# A nanobody interface on zebrafish Lrrc39

A lone tyrosine was the only aromatic residue at this site on leucine-rich repeat-containing protein 39 (Lrrc39) from Danio rerio. The surrounding loops were mostly charged or polar, with a few hydrophobic side chains. The binder was a 123-residue nanobody, mutated by a script.

Target sequence: MTGVTVCCGTVNSIKALWETRIKKTKDDLKKEKEQKDRRAVGRLTGAWEDRIILAKLKEKIVTEEGRVILRIEKEEWKTLPPALVQLSQIQEWQLHRIGLQRIPRFISSFQSLIVLDLSRNSVTEIPKEIGKLTRLRELLLSYNRVSYVPEELGCCENLEKLELAMNRDLDELPTQLSNLKKLSHLDLSMNQFTTIPDCVVNLPSLEWLDMGSNILETLPDNIHRMEKLHTLWLPRNELEYLPDNISRMKSLDTLVLSKNKLRDIPPLMEGMSNLRFVNFRDNPLTYDVTLPDLNEDVEEEENDREMFGREFMNFYIQEARKRGSQNFTSVLNVMLEGVSETA

Starting nanobody: EVQVVESGGGLVQPGGSLRLSCAASGFTFSRYSYAMAWYRQAPGNQHERVAIITSGGSTKYPDSVKGRFTISRDNAKNTGYLQMNSLKSEDTAVYYCAARYWGEGYRPEYDYWGQGTQVTVSS

Predicted structure:
Amino acid sequence: MTGVTVCCGTVNSIKALWETRIKKTKDDLKKEKEQKDRRAVGRLTGAWEDRIILAKLKEKIVTEEGRVILRIEKEEWKTLPPALVQLSQIQEWQLHRIGLQRIPRFISSFQSLIVLDLSRNSVTEIPKEIGKLTRLRELLLSYNRVSYVPEELGCCENLEKLELAMNRDLDELPTQLSNLKKLSHLDLSMNQFTTIPDCVVNLPSLEWLDMGSNILETLPDNIHRMEKLHTLWLPRNELEYLPDNISRMKSLDTLVLSKNKLRDIPPLMEGMSNLRFVNFRDNPLTYDVTLPDLNEDVEEEENDREMFGREFMNFYIQEARKRGSQNFTSVLNVMLEGVSETA
Amino acid sequence: EVQVVESGGGLVQPGGSLRLSCAASGFTFSRYSYAMAWYRQAPGNQHERVAIITSGGSTKYPDSVKGRFTISRDNAKNTGYLQMNSLKSEDTAVYYCAARYWGEGYRPEYDYWGQGTQVTVSS
Repeated sequence: MTGVTVCCGTVNSIKALWETRIKKTKDDLKKEKEQKDRRAVGRLTGAWEDRIILAKLKEKIVTEEGRVILRIEKEEWKTLPPALVQLSQIQEWQLHRIGLQRIPRFISSFQSLIVLDLSRNSVTEIPKEIGKLTRLRELLLSYNRVSYVPEELGCCENLEKLELAMNRDLDELPTQLSNLKKLSHLDLSMNQFTTIPDCVVNLPSLEWLDMGSNILETLPDNIHRMEKLHTLWLPRNELEYLPDNISRMKSLDTLVLSKNKLRDIPPLMEGMSNLRFVNFRDNPLTYDVTLPDLNEDVEEEENDREMFGREFMNFYIQEARKRGSQNFTSVLNVMLEGVSETA
Repeated sequence: EVQVVESGGGLVQPGGSLRLSCAASGFTFSRYSYAMAWYRQAPGNQHERVAIITSGGSTKYPDSVKGRFTISRDNAKNTGYLQMNSLKSEDTAVYYCAARYWGEGYRPEYDYWGQGTQVTVSS
């Protein structure tokens, strides 16, 4: 039902990016005309312009379920005007596809912020002032150009969700990220990480991690310290081996390892009783293993086998064990034949 | 279309040095996110990644070459480099440059490989 759907998430991401690109092109052309018109008016007094801009921003405020939300889309806002500070009681920013290039330093004035969703913009930098947002629970910056995460993000003590997918130059995180004691959801997919950073392994509450489509070659030996991790997404990396300690991840339910360079499956993974969904597709596993055929009228059970992937994993481990025993027996026989020589 | 071409291989004595070049075309280094890597393959062996440099500038090397090999790039020249010092006979292999292009995120990155350049370390 869902295991293959998870593998299809990349296709949906590609479609979303196409749609964003087309819309951005059209919006850019409209905004060139609007900028030209604004320059003609730009000689007016600053107080008059501030009142106009503030009136426009107030039109973008909605209230939903008791939350005050700034929602902007279908308009280009490469920067946000300082007049926005007068609306500092806003609890959510939902600013999608507006071409935003910077998170303003005056973000620190928005002490009521719970959700900062700036997905699909052109943001290059998270300002250190982000650390003043101690009520922030969600920071969504996927599909931007962030290449550096400030250590001050570790001061957002209530942060539960951090999304930084598709920030193509991002390859490291500050050690202070481990201070995020409530962080349960972390998306670092489609970046340039070469390892899982130690600060991520040390997140005490992390339940969901996506590092798919990075450049991971190995996983840290201490990965088992992620005791609450329920879901681990690692497709499309360069993993050649899994550490034996992966079998000690007691909470792990979902593990996706498709399109890596894995040659073997650690035998102790057979004992991972909570692991429901595991995907080893498109790996150069040492042994060629085919699951036994099932009765033809069990198509629903075959779909469950594919959904869960656990049957393949266990069968592979058993076959690898059998073939390893055969090799040991052959070596032992050669040794015994050598001992039979007189001396 | 993205292409990479290696050069700078040759015959060198043990302890010597070589600098391999990887010229890229079909994109401009300064406008796109990409990782560049060097792989090598000796006869009968699988490819081994000997260096990678990410778009953010991070580098990584396997223990077999750490401290002896250095990857770098010059975005103005669309060229990557592998400086190989203190060469050993075990370093004899065909060396390949590969680029991982992080295009518009619509498709998985593609490995673009050159045709390889031979490095031979022998007296």

All structures and effects on binding here were computed predictions, and none was measured in a laboratory. Residues are numbered sequentially along each chain, without an antibody numbering scheme.

## Binder position 60 and target T194

The first variant made one mutation in the binder, K60T in CDR2, and the predicted outcome for binding was an improvement. The starting nanobody could not be placed reliably on the target, whereas this variant settled with T60 hydrogen-bonded to target T194. A short polar side chain probably suited that spot better than a long, charged lysine. This became the working design.

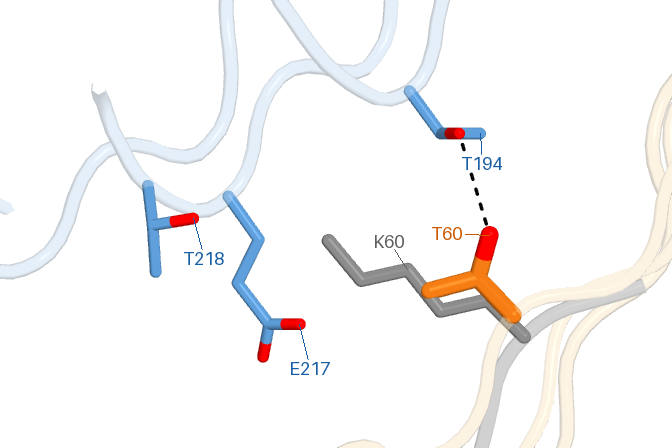
Binder K60T near target T194, E217 and T218, with the old side chain in gray, the new one in orange and target residues in blue. Throughout, dashed lines are the polar contacts of just the one model drawn; the text follows the consensus of the predictions, so the two can differ.

In a word, the prediction for R31S in CDR1 together with T60R was worse. Binder R31 had made no lasting target contact, while T60 had supplied the hydrogen bond to target T194. With both replaced, the nanobody no longer docked convincingly. Arginine may have shared lysine's drawbacks at position 60, although R31S could also have contributed.

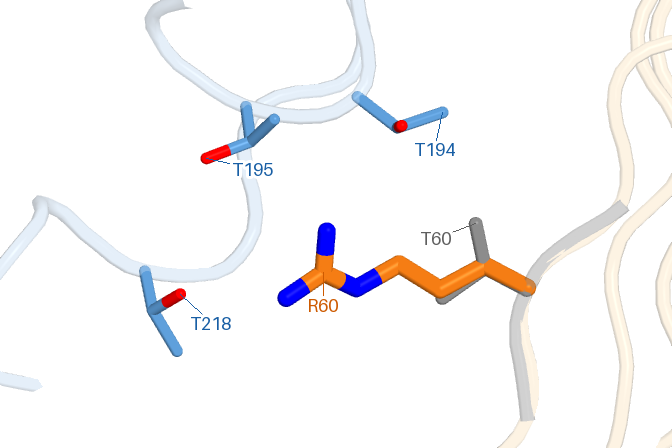
Binder T60R near target T194, T195 and T218, with the old binder laid onto the new pose.

Bearing T60N and the CDR3 mutation Y101P, the binder was predicted to bind less strongly than the working design. Its placement became uncertain, leaving no new contacts to interpret. The threonine that bonded to target T194 was gone, and although binder Y101 had no consistent partner, proline restricts the backbone and might have reshaped CDR3.

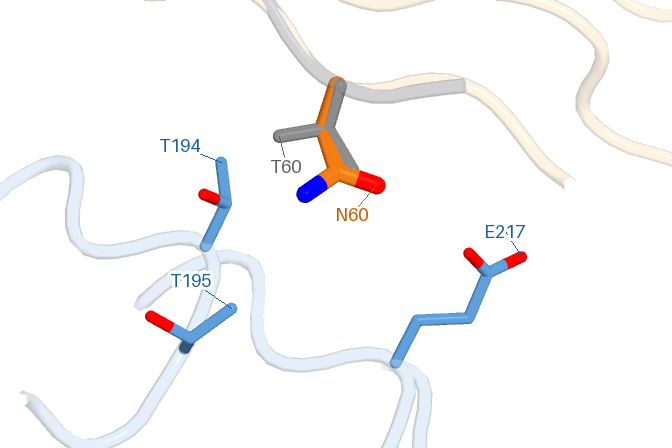
Binder T60N with target T194, T195 and E217.

A35T in CDR1, combined with T60N, was expected to lower affinity. Binder A35 had only grazed target Q192 and I215, and T60 had bonded to target T194. The variant again lacked a dependable pose. A branched threonine may have been too bulky at position 35, but the two mutations were not separated. The working design still carried K60T alone.

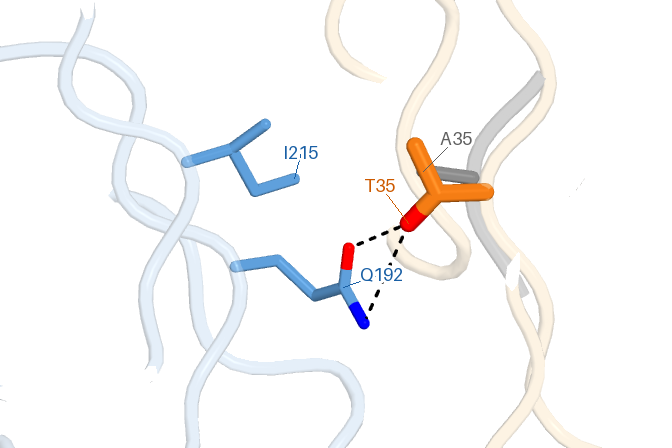
Binder A35T with target Q192 and I215.

For T60N with E109D in CDR3, the predicted binding outlook was slightly positive. Binder N60 rested against target T194 in place of the earlier hydrogen bond. D109 formed a salt bridge with target R236, which the longer glutamate had only brushed, and binder W102 gained packing against target R168. Asparagine was therefore tolerable at position 60, suggesting that its earlier results depended on the accompanying mutations. Neither mutation could take sole credit for the small gain, and both entered the working design.

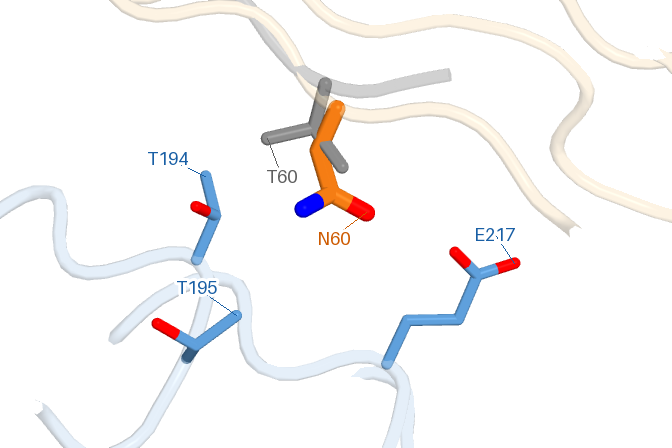
Binder T60N beside target T194, T195 and E217.

## The CDR2 turn and CDR3 position 109

The next variant introduced G56S in CDR2 and the reversion D109E, and predicted binding was essentially unchanged. Binder G56 had made glancing contact with target D171, and serine added a hydrogen bond to it. Meanwhile, E109 gave up the salt bridge to target R236. The gain and loss may have cancelled, or both may have been minor. The working design was kept.

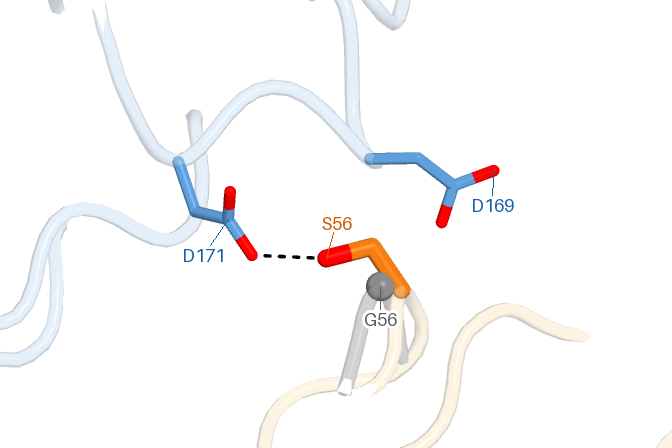
Binder G56S with target D169 and D171.

The prediction for P108T with D109E, both in CDR3, was best summed up as neutral. Binder P108 had scarcely reached target S213, and D109 had paired with target R236. Neither replacement held a steady contact. Because no new interaction made up for it, the lost salt bridge was probably worth little. This variant was not carried forward.

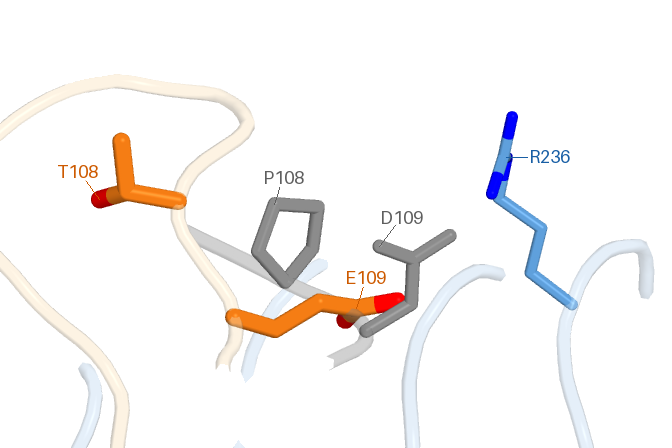
Binder P108T and D109E near target R236, with the old binder laid onto the new pose.

Carrying S55T in CDR2 along with D109E, the binder was modelled as binding with about the same strength. Binder S55 had hydrogen-bonded to target D169 and Q192, with a further backbone bond to Q192. Threonine kept both bonds to Q192 but packed against D169 instead of bonding to it, and position 109 again lost target R236. Either small hydroxyl side chain seemed acceptable at position 55, and the working design stayed as it was.

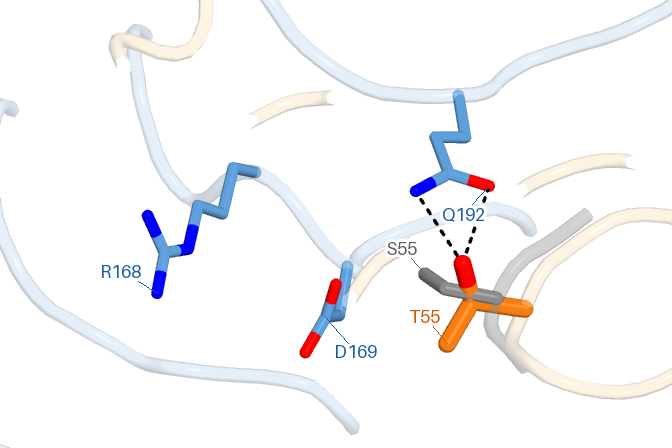
Binder S55T with target R168, D169 and Q192.

G56K with D109E was expected to raise affinity greatly. Where glycine had only skimmed target D171, binder K56 formed salt bridges with D171 and E172, hydrogen-bonded to the backbone of target S147, and lay against S147, D169 and D171. Binder W102 also gained packing against target N191, while E109 lost the bridge to target R236.

Lysine plausibly suited this acidic loop because its long chain could pack along the surface and deliver a positive charge to two carboxylates. D109E had appeared in three neutral variants, so K56 was the likelier source of the gain, though it was not tested alone. Both mutations went into the working design.

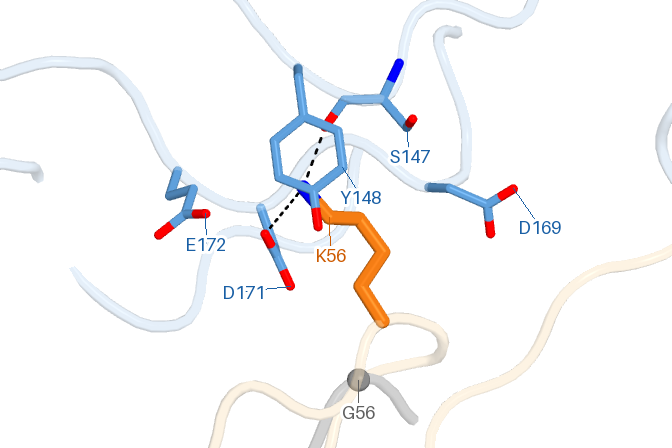
Binder G56K with target S147, Y148, D169, D171 and E172.

## Binder position 56, CDR3 and the framework

The computed binding outlook for K56G with G103Y in CDR3 was strongly negative. Glycine lost the lysine's salt bridges, hydrogen bond and packing, retaining only a faint contact with target D171. Binder G103 had lightly touched target M166 and R168, and the much larger tyrosine merely grazed R168. The nanobody shifted and its S58 packed against target D171, which evidently did not compensate.

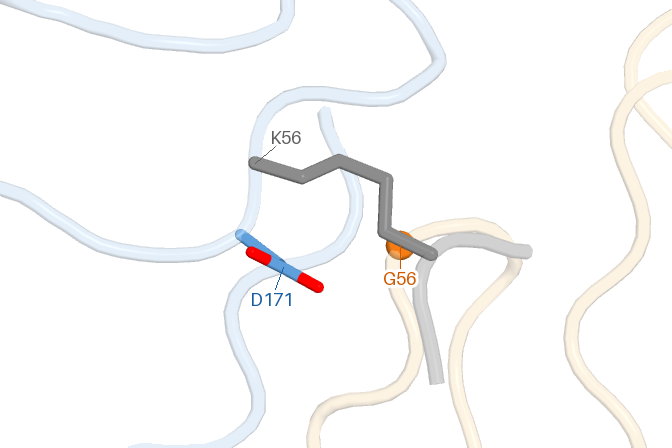
Binder K56G near target D171, with the old binder laid onto the new pose.

Another variant paired K56G with the framework mutation P62A, and the result was a steep decline in predicted binding. Neither proline nor alanine at position 62 engaged the target, while the lysine's network again shrank to a marginal contact with target D171. The pose moved, bringing binder S58 against D171 and separating binder W102 from target N191. A potentially repulsive approach between binder D111 and target E238 also disappeared, without rescuing the variant.

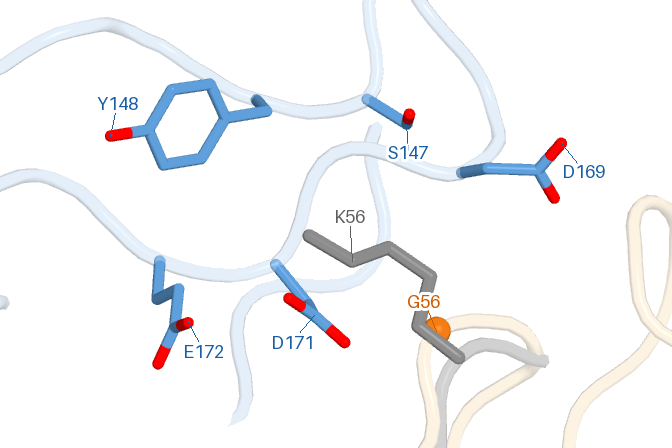
Binder K56G with target S147, Y148, D169, D171 and E172.

Put briefly, the prediction for K56G with G105S in CDR3 was much worse. Binder position 105 only brushed target M166, whether glycine or serine. Position 56 lost its hold on target S147 and the acidic loop, and binder S58 again leaned on target D171 in a shifted pose. The same pattern with different partner mutations pointed to the missing lysine as the main cause.

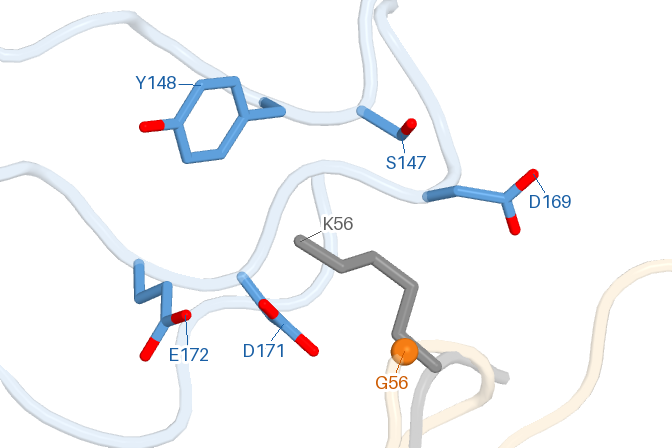
Binder K56G beside target S147, Y148, D169, D171 and E172.

With K56G and G103S, the binder was predicted to bind far less strongly. In place of the lysine's bonds, G56 made only slight contact with target D169 and D171. Binder S103 kept the light touch on target M166 but not on R168. As the pose shifted, binder S58 gained packing against target D171 and W102 lost it against target N191. Like tyrosine, serine at position 103 did not offset the loss.

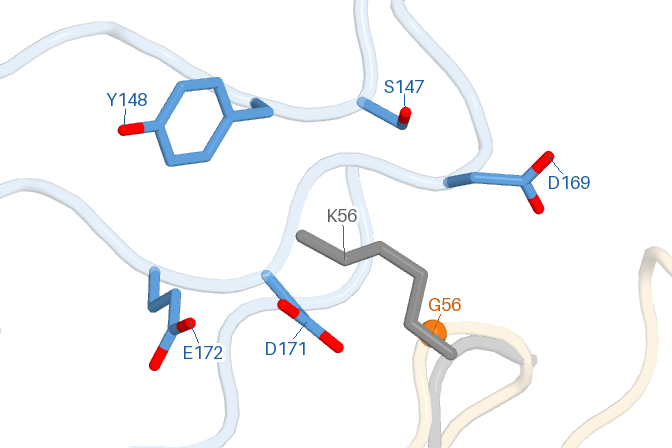
Binder K56G shown with target S147, Y148, D169, D171 and E172.

K56G combined with Y101T in CDR3 was expected to lower affinity sharply. The lysine that had bridged target D171 and E172 was gone, and no trustworthy pose emerged. Binder Y101 had held no steady target contact, so the contacts did not explain why placement failed here. The tyrosine may have supported the shape of CDR3. None of the K56G variants replaced the working design.

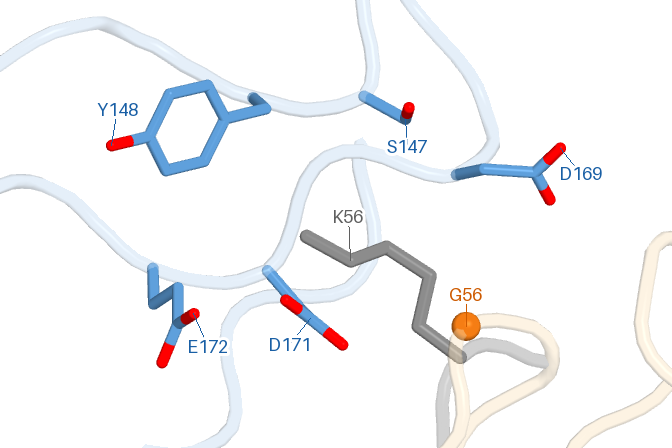
Binder K56G near target S147, Y148, D169, D171 and E172.

## The whole interface

The best design was the one produced by G56K with D109E. It differed from the start only by G56K and K60N, since position 109 had returned to glutamate. Its predicted binding was far better than the starting nanobody's, with moderate confidence in the interface.

Final nanobody: EVQVVESGGGLVQPGGSLRLSCAASGFTFSRYSYAMAWYRQAPGNQHERVAIITSKGSTNYPDSVKGRFTISRDNAKNTGYLQMNSLKSEDTAVYYCAARYWGEGYRPEYDYWGQGTQVTVSS

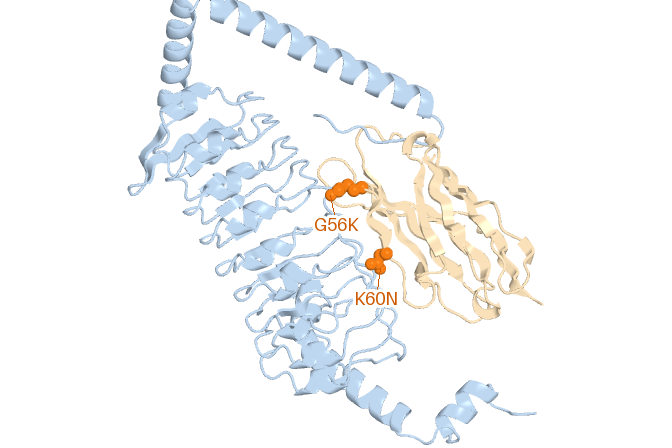
The final complex, with the target in pale blue, the binder in pale orange and the side chains changed by G56K and K60N as orange spheres.

Above all, the predictions favored a long, positively charged side chain at binder position 56, where lysine reached target D171, E172 and the S147 backbone. Small hydroxyl residues surrounded it: binder T54 and S58 bonded to target D171, binder S33 to target D169, and binder S55 to target D169 and Q192. Threonine also appeared acceptable at position 55. At position 60, the predictions favored a compact, neutral polar residue, threonine or asparagine, against target T194.

The remaining modelled contacts came from positions that were never varied. Binder I52, R100 and W102 packed around target I215, with the tryptophan also covering target R168, N191 and Q192. Binder R49 formed salt bridges with target E217 and E238, binder R100 and Y39 also engaged E238, and binder Q46 bonded to target R263. Binder D111 remained close to the like-charged target E238.

The predictions disfavored returning position 56 to glycine and placing lysine or arginine at position 60. Variants that replaced binder Y101 or enlarged A35 also fared poorly, though always alongside another mutation. A salt bridge from position 109 to target R236 appeared dispensable.